Student: The target is a bacterial GIY-YIG nuclease family protein.

Target sequence: MDGYYVYILASRRHGTLYVGVTNDLIRRVYEHREKLLKSFTSRHDVTRLVYFETFDDPLSAITREKQIKGWKRDYKVNIIEQSNPYWTDLYPTLV

Starting minibinder: DEEERKELIKKIEEYKEELEELAKKTKDPKLKEKAYSMYPIAKMHPTPKTLENLEKVIKELKSQ

Predicted starting complex, target first:
């Protein structure tokens, strides 16, 4: 998959959420899952990939990430459940 | 192209209920996981390839 991605990780259904942006979704989520990043996500097991959006352009992706980060939790939950109502971990199917 | 994207999304959405029903019936936990994830992936990244992958999963579910 080529491009830029805004993504949401969750610790579980309706758990702790993390919003990020990357140019390599598979590698970045792998890094979170393997705790290769000493970050909030590694300390709280926020590793389930539950949502992503694709962009051709990095500025658009960064702008969207900032927008989503600023949303109330309910808005983040809503966009996840529109496509992924069971909060299924999407990562195993992408690799 | 925006029209092509809309047609892809429409086709993907038409498979939602069938895929969900097949996912509920399968006893293979790995295939069930793939079945539950493939619709969200295709919906979030609608391309001819993700539609093709979704259709392959449906075929796999029907074949055992």
């Amino acid at each position: 998959m080529d491009g830029y991605y805004v993504y949401i990780l969750a610790s579980r259904r309706h758990g702790t959420l993390y919003v990020g942006v990357t140019n390599d979704l598979i590698r970045r989520v792998y890094e979170h899952r393997e705790k290769l990043l000493k970050s909030f996500t590694s300390r709280h097991d926020v590793t389930r990939l539950v949502y992503f959006e694709t962009f051709d352009d990095p500025l658009s992706a960064i702008t969207r990430e900032k927008q989503i980060k600023g949303w109330k939790r309910d808005y983040k939950v809503n966009i996840i459940e529109q496509s992924n109502p069971y909060w299924t971990d999407l990562y195993p199917t992408l690799v | 192209d925006e029209e092509e994207r809309k047609e892809l999304i429409k086709k993907i959405e038409e498979y939602k209920e069938e895929l969900e029903e097949l996912a509920k019936k399968t006893k293979d936990p790995k295939l069930k996981e793939k079945a539950y994830s493939m619709y969200p992936i295709a919906k979030m990244h609608p391309t001819p390839k993700t539609l093709e992958n979704l259709e392959k999963v449906i075929k796999e579910l029907k074949s055992q």

All structures and outcomes here are computed rather than measured, so real binding may differ.

The first design makes the binder replacements E2R and E3A in helix 1 and E52K in helix 3. None of these glutamates steadily touches the target. Is it predicted to at least match the start?

Tutor: Yes, it surpasses it and becomes the baseline. The new residues make no steady contact either, though binder Ser37 shifts its packing from target Leu90 to Thr93. The contacts don't clearly explain the gain; reduced negative charge may contribute.

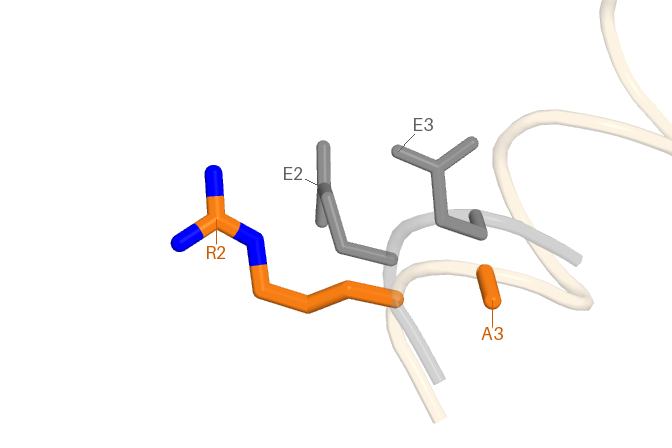
E2R and E3A, with old side chains gray and new ones orange; target residues, blue elsewhere, are too distant to draw. Each close-up shows one of several predicted models, with close polar atoms joined by dashes; some don't hold up in repeat predictions, and the text doesn't count them.

Student: S37F and M38R change helix 2, where Ser37 hydrogen-bonds to target Thr93 and Met38 grazes it. H45N replaces a loop histidine that touches target Met1 and Phe52 and hydrogen-bonds to Thr54. Do they strengthen or weaken the modelled complex?

Tutor: They weaken it greatly, leaving no reliable placement. Phenylalanine may be too bulky for position 37, but any of the three could be responsible.

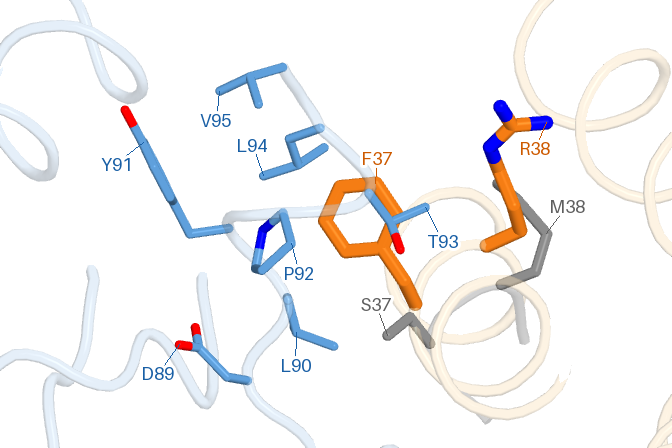
S37F and M38R overlaid on the baseline pose, near target Leu90, Pro92 and Thr93.

Student: In binder helix 2, Lys34 brushes target Thr93, while Ile41 nestles against target Leu90, Thr93 and Leu94. Does K34Y with I41F strengthen predicted binding?

Tutor: No, it gets much weaker, and the docking is uncertain. A rigid ring may not fit the largely nonpolar patch that holds isoleucine.

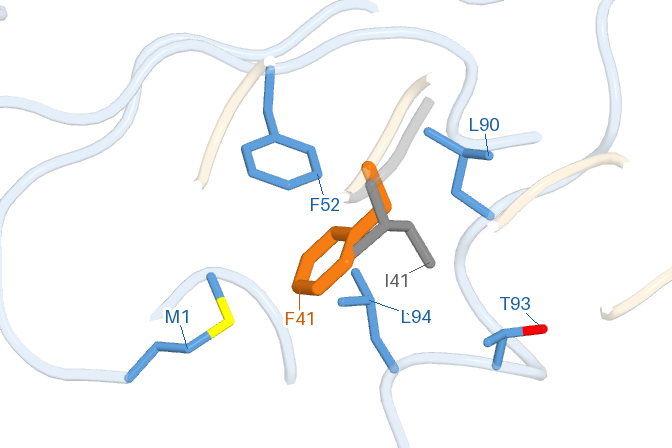
I41F overlaid on the baseline pose, near target Leu90, Thr93 and Leu94.

Student: E20D shortens a helix 1 glutamate that lies against target Tyr86 and hydrogen-bonds to it. K34L removes the charge near target Thr93. Is this design predicted to outperform the baseline?

Tutor: No, it badly underperforms, with no trustworthy contacts to read. Aspartate keeps the charge but perhaps cannot reach the tyrosine hydroxyl.

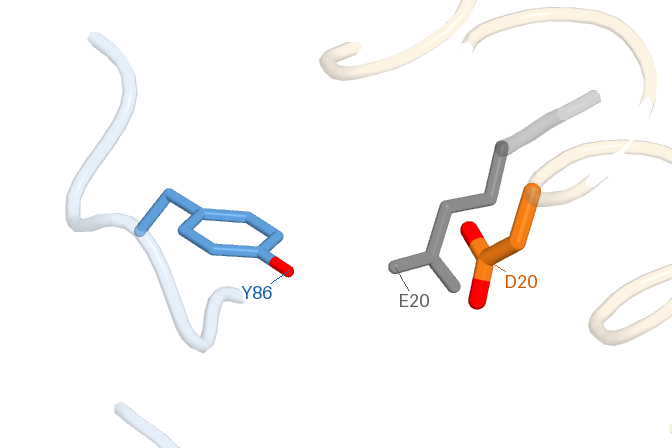
E20D beside target Tyr86.

Student: In binder helix 2, Glu33 rests on target Pro92, and Tyr36 on target Tyr86 and Thr88. I need something at least as good as the baseline. Does E33D with Y36F clear that bar?

Tutor: Yes, it is predicted to match it, though it isn't carried forward. Binder Asp33 leaves target Pro92 and only skims Thr88 and Thr93. Binder Phe36 keeps both of the tyrosine's partners, suggesting the hydroxyl is dispensable.

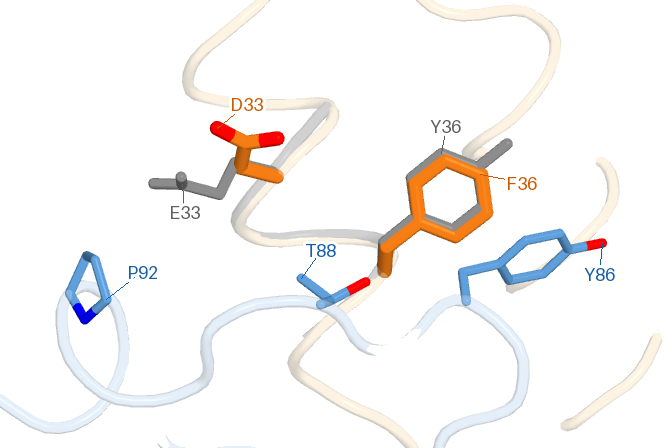
Y36F and E33D with target Tyr86, Thr88 and Pro92.

Student: Further along helix 2, binder Pro40 sits against target Ser83, Asn84 and Leu90, and binder Lys43 against target Ser83. What do P40A and K43Y, plus H45N beside target Phe52 and Thr54, do to the modelled complex?

Tutor: They weaken it sharply, and no clear arrangement emerges. Losing proline's compact ring or histidine's packing could explain that.

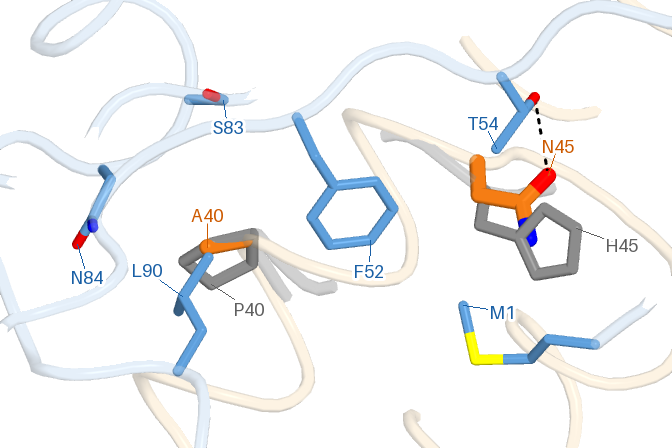
H45N and P40A with target Phe52, Thr54, Ser83, Asn84 and Leu90.

Student: E33V replaces the glutamate on target Pro92, and Y39F a helix 2 tyrosine grazing target Ser83. Is binding expected to strengthen?

Tutor: No, to weaken greatly. Binder Val33 only brushes target Thr88, while binder Phe39 still grazes target Ser83. Binder Glu20 loses its hydrogen bond to target Tyr86, and binder Tyr36 its packing against target Thr88. Valine, a poor helix former, may disturb this side of the interface.

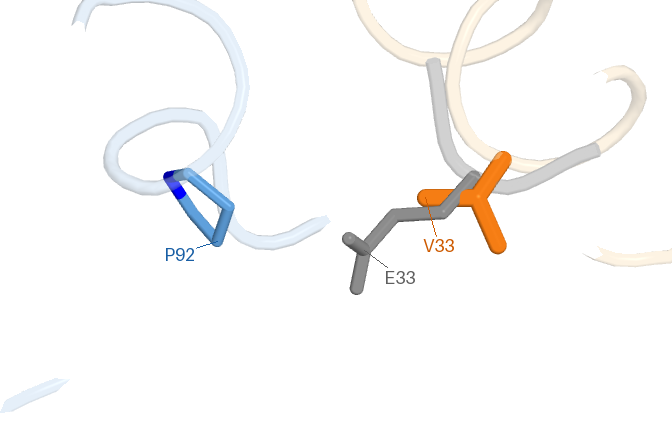
E33V beside target Pro92.

Student: K24V changes a helix 1 lysine lightly touching target Tyr86, with E33D and K34E beside target Pro92 and Thr93. Does this beat the baseline in the predictions?

Tutor: No, it does far worse and cannot be placed reliably. Since E33D is tolerated alongside Y36F, suspicion falls on the two lysine replacements, though such light contacts explain little.

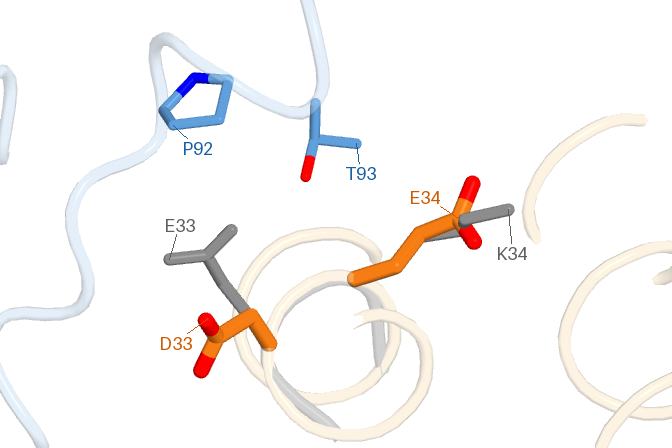
E33D and K34E with target Pro92 and Thr93.

Student: E33D and K34A shorten those same neighbors of target Pro92 and Thr93, and P40V replaces the proline on target Ser83, Asn84 and Leu90. Does predicted binding at least hold level?

Tutor: No, it falls far short, with an unresolved interface. Branched valine may fit poorly in proline's place, although losing binder Lys34 could also matter.

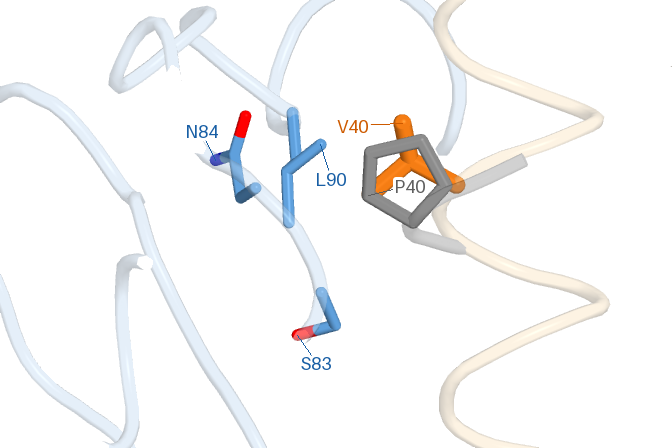
P40V with target Ser83, Asn84 and Leu90.

Student: Y36N removes the ring on target Tyr86 and Thr88, and I41V trims the side chain on target Leu90, Thr93 and Leu94. Is the computed complex stronger or weaker?

Tutor: Much weaker, with no dependable pose. Both replacements remove nonpolar surface, so they probably leave too little to bury against the target.

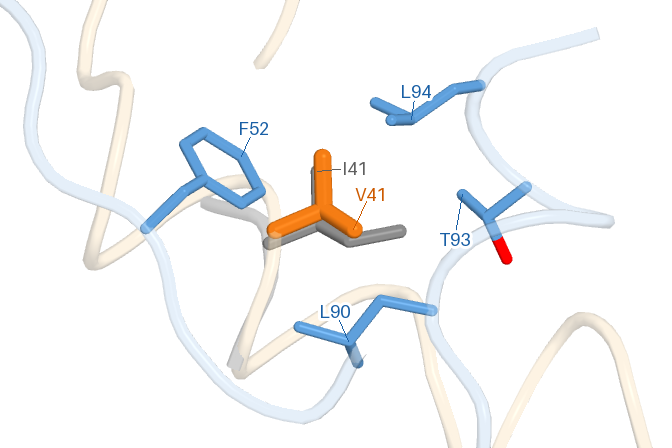
I41V with target Phe52, Leu90, Thr93 and Leu94.

Student: Binder Met44, in helix 2, lies against target Tyr51, Phe52, Ser83 and Leu90. Does M44V, with Y39H near target Ser83 and I41F near target Leu94, improve predicted binding?

Tutor: No, it drops steeply, and the binder's position is unclear. Valine may lack methionine's reach, and phenylalanine may again crowd position 41.

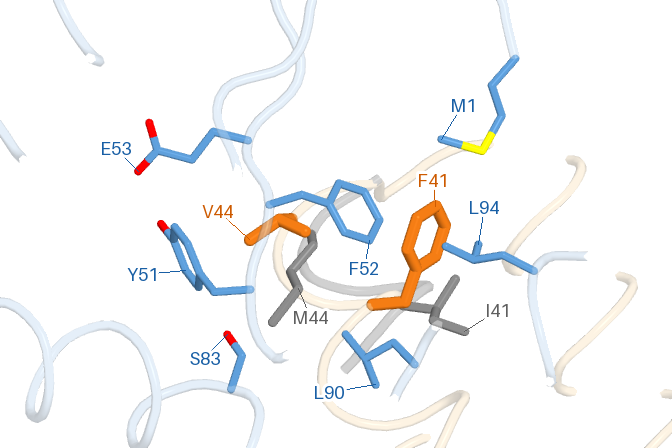
I41F and M44V overlaid on the baseline pose, near target Tyr51, Phe52, Leu90 and Leu94.

Student: Y36R replaces the ring on target Tyr86 and Thr88, and H45L the histidine hydrogen-bonded to target Thr54. Is this design expected to outperform the baseline?

Tutor: No, it underperforms. Binder Arg36 keeps both partners, while binder Leu45 touches target Met1 and Phe52 but loses Thr54. The hydrogen bond to target Tyr86 and the packing on target Pro92 also go, and binder Ser37 shifts its packing from target Thr93 to Leu90. Leucine's side chain cannot hydrogen-bond, which may account for part of the loss.

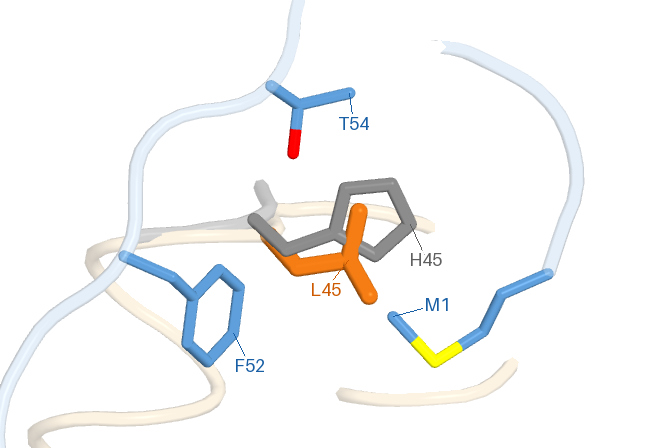
H45L with target Met1, Phe52 and Thr54.

Student: E20L replaces the hydrogen-bond partner of target Tyr86, and Y39S removes the ring near target Ser83. Does the design reach the baseline's predicted level?

Tutor: No, it falls well below, without a convincing pose. Losing the carboxylate that accepts the tyrosine's hydrogen bond is one plausible cause.

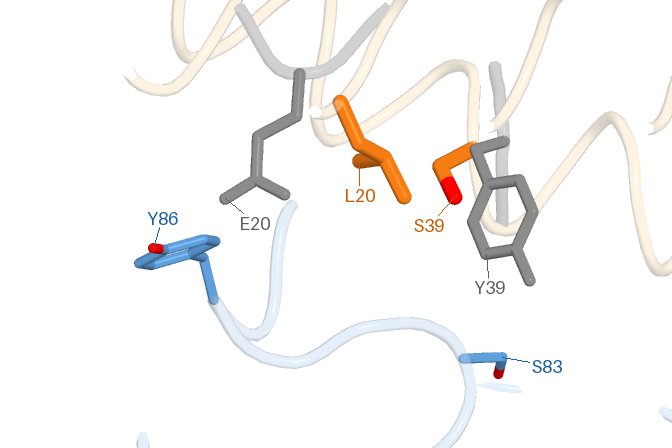
E20L and Y39S with target Ser83 and Tyr86.

Student: S37A removes the hydroxyl bonded to target Thr93, and M44L replaces the methionine on target Tyr51, Phe52, Ser83 and Leu90. Do they strengthen or weaken the modelled complex?

Tutor: They strengthen it, and both join the baseline. Binder Ala37 packs against target Leu90 and Thr93. Binder Leu44 keeps target Tyr51, Phe52 and Ser83 but not Leu90, and binder His45 loses its packing against target Thr54 while keeping the hydrogen bond. Alanine favors helices and leucine is less flexible than methionine, so either may steady the nonpolar contact.

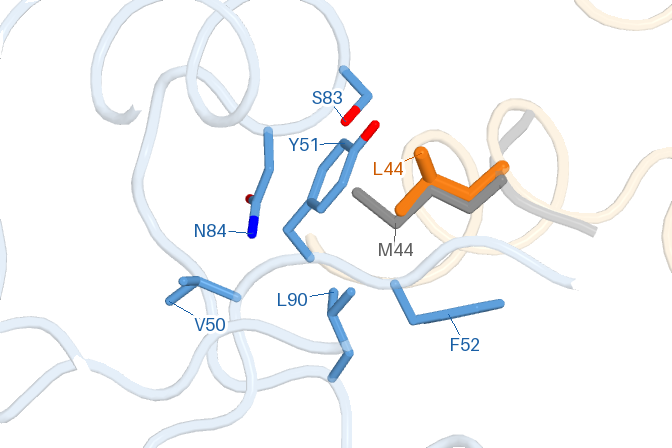
M44L with target Tyr51, Phe52, Ser83 and Leu90.

Student: P40H replaces the proline on target Ser83, Asn84 and Leu90, and K43Q the lysine on target Ser83. Is binding predicted to strengthen over the new baseline?

Tutor: No, it gets far weaker, and the docking is unreliable. Histidine may be too large and polar for proline's niche.

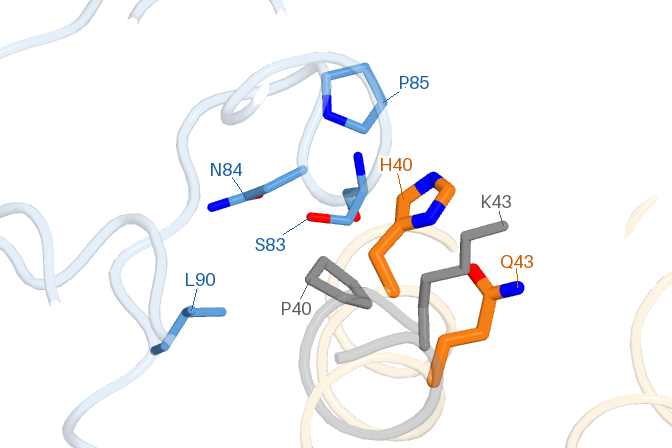
P40H and K43Q with target Ser83, Asn84, Pro85 and Leu90.

Student: K24L changes the lysine grazing target Tyr86, and A37H the alanine on target Leu90 and Thr93. Do the predictions put this ahead of the baseline?

Tutor: No, far behind, with no settled placement. As with phenylalanine, a ring at position 37 probably lacks room.

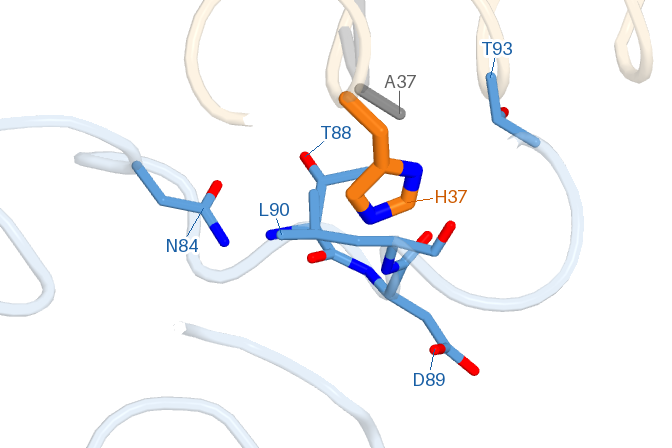
A37H overlaid on the baseline pose, near target Thr88, Leu90 and Thr93.

Student: Y36E puts an acid where the ring meets target Tyr86 and Thr88, while A37G and I41Q change two partners of target Leu90 and Thr93. Is this expected to be at least as good?

Tutor: No, it falls far short. Binder Glu36 and Gly37 make only glancing contacts, and binder Gln41 meets target Phe52 and Thr93, leaving both leucines. Binder Pro40 loses target Ser83 and Leu90, and the hydrogen bond to target Tyr86 disappears. Binder Lys34 gains target Pro92 and a hydrogen bond to the Val95 backbone, and binder Met38 settles on target Thr93, but these apparently cannot replace the nonpolar packing.

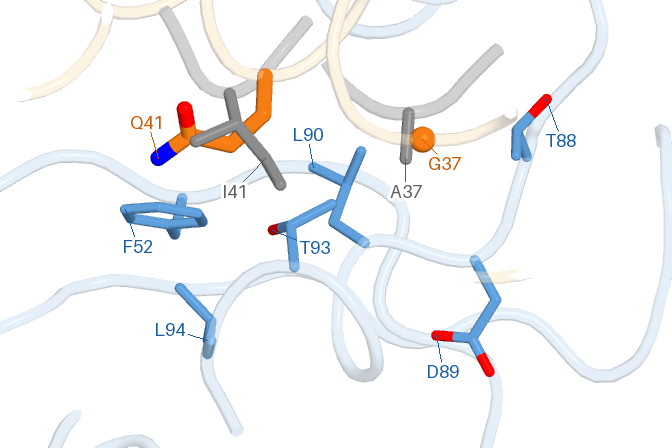
I41Q and A37G with target Phe52, Leu90, Thr93 and Leu94.

Student: E20K reverses the charge at target Tyr86, P40Y enlarges the residue on target Ser83, Asn84 and Leu90, and L44R puts a charge by target Tyr51 and Phe52. Is the predicted complex stronger or weaker?

Tutor: Far weaker, with no credible pose. A lost hydrogen bond, crowding and a buried charge could each contribute.

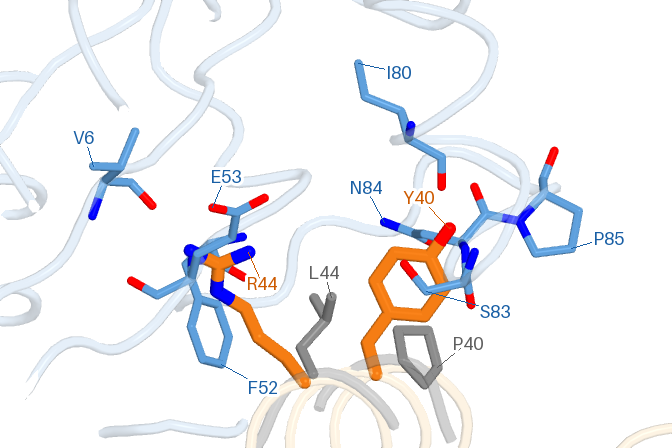
L44R and P40Y overlaid on the baseline pose, near target Phe52, Ser83 and Asn84.

Student: Which design is best overall?

Tutor: The one carrying E2R, E3A, S37A, M44L and E52K. It is predicted to bind far better than the start, with a confidently modelled interface.

Final sequence: DRAERKELIKKIEEYKEELEELAKKTKDPKLKEKAYAMYPIAKLHPTPKTLKNLEKVIKELKSQ

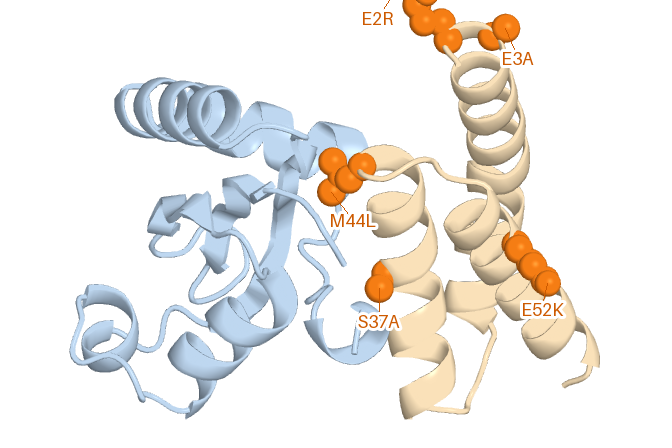
The final complex, with the target pale blue, the binder pale orange and side chains that differ from the start as orange spheres.

Student: What does this target want from a binder?

Tutor: The predictions favor a closely fitted, mostly nonpolar face on helix 2. That means small Ala37 and aliphatic Ile41 against target Leu90 and Thr93, compact Pro40 against target Ser83, Asn84 and Leu90, and leucine at binder position 44 against target Tyr51 and Phe52. Binder position 36 suits tyrosine or phenylalanine, lying on target Tyr86 and Thr88. Hydrogen bonds flank this face, from binder Glu20 to target Tyr86 and from binder His45 to target Thr54. Fewer acidic residues away from the interface may also help.

Every design combines replacements, so these individual preferences are inferences. With that caution, the predictions favor keeping binder Lys34, Pro40 and the flanking hydrogen bonds, and avoiding bulky rings at 37 and 41 and charged or strongly polar side chains at 36, 41 and 44.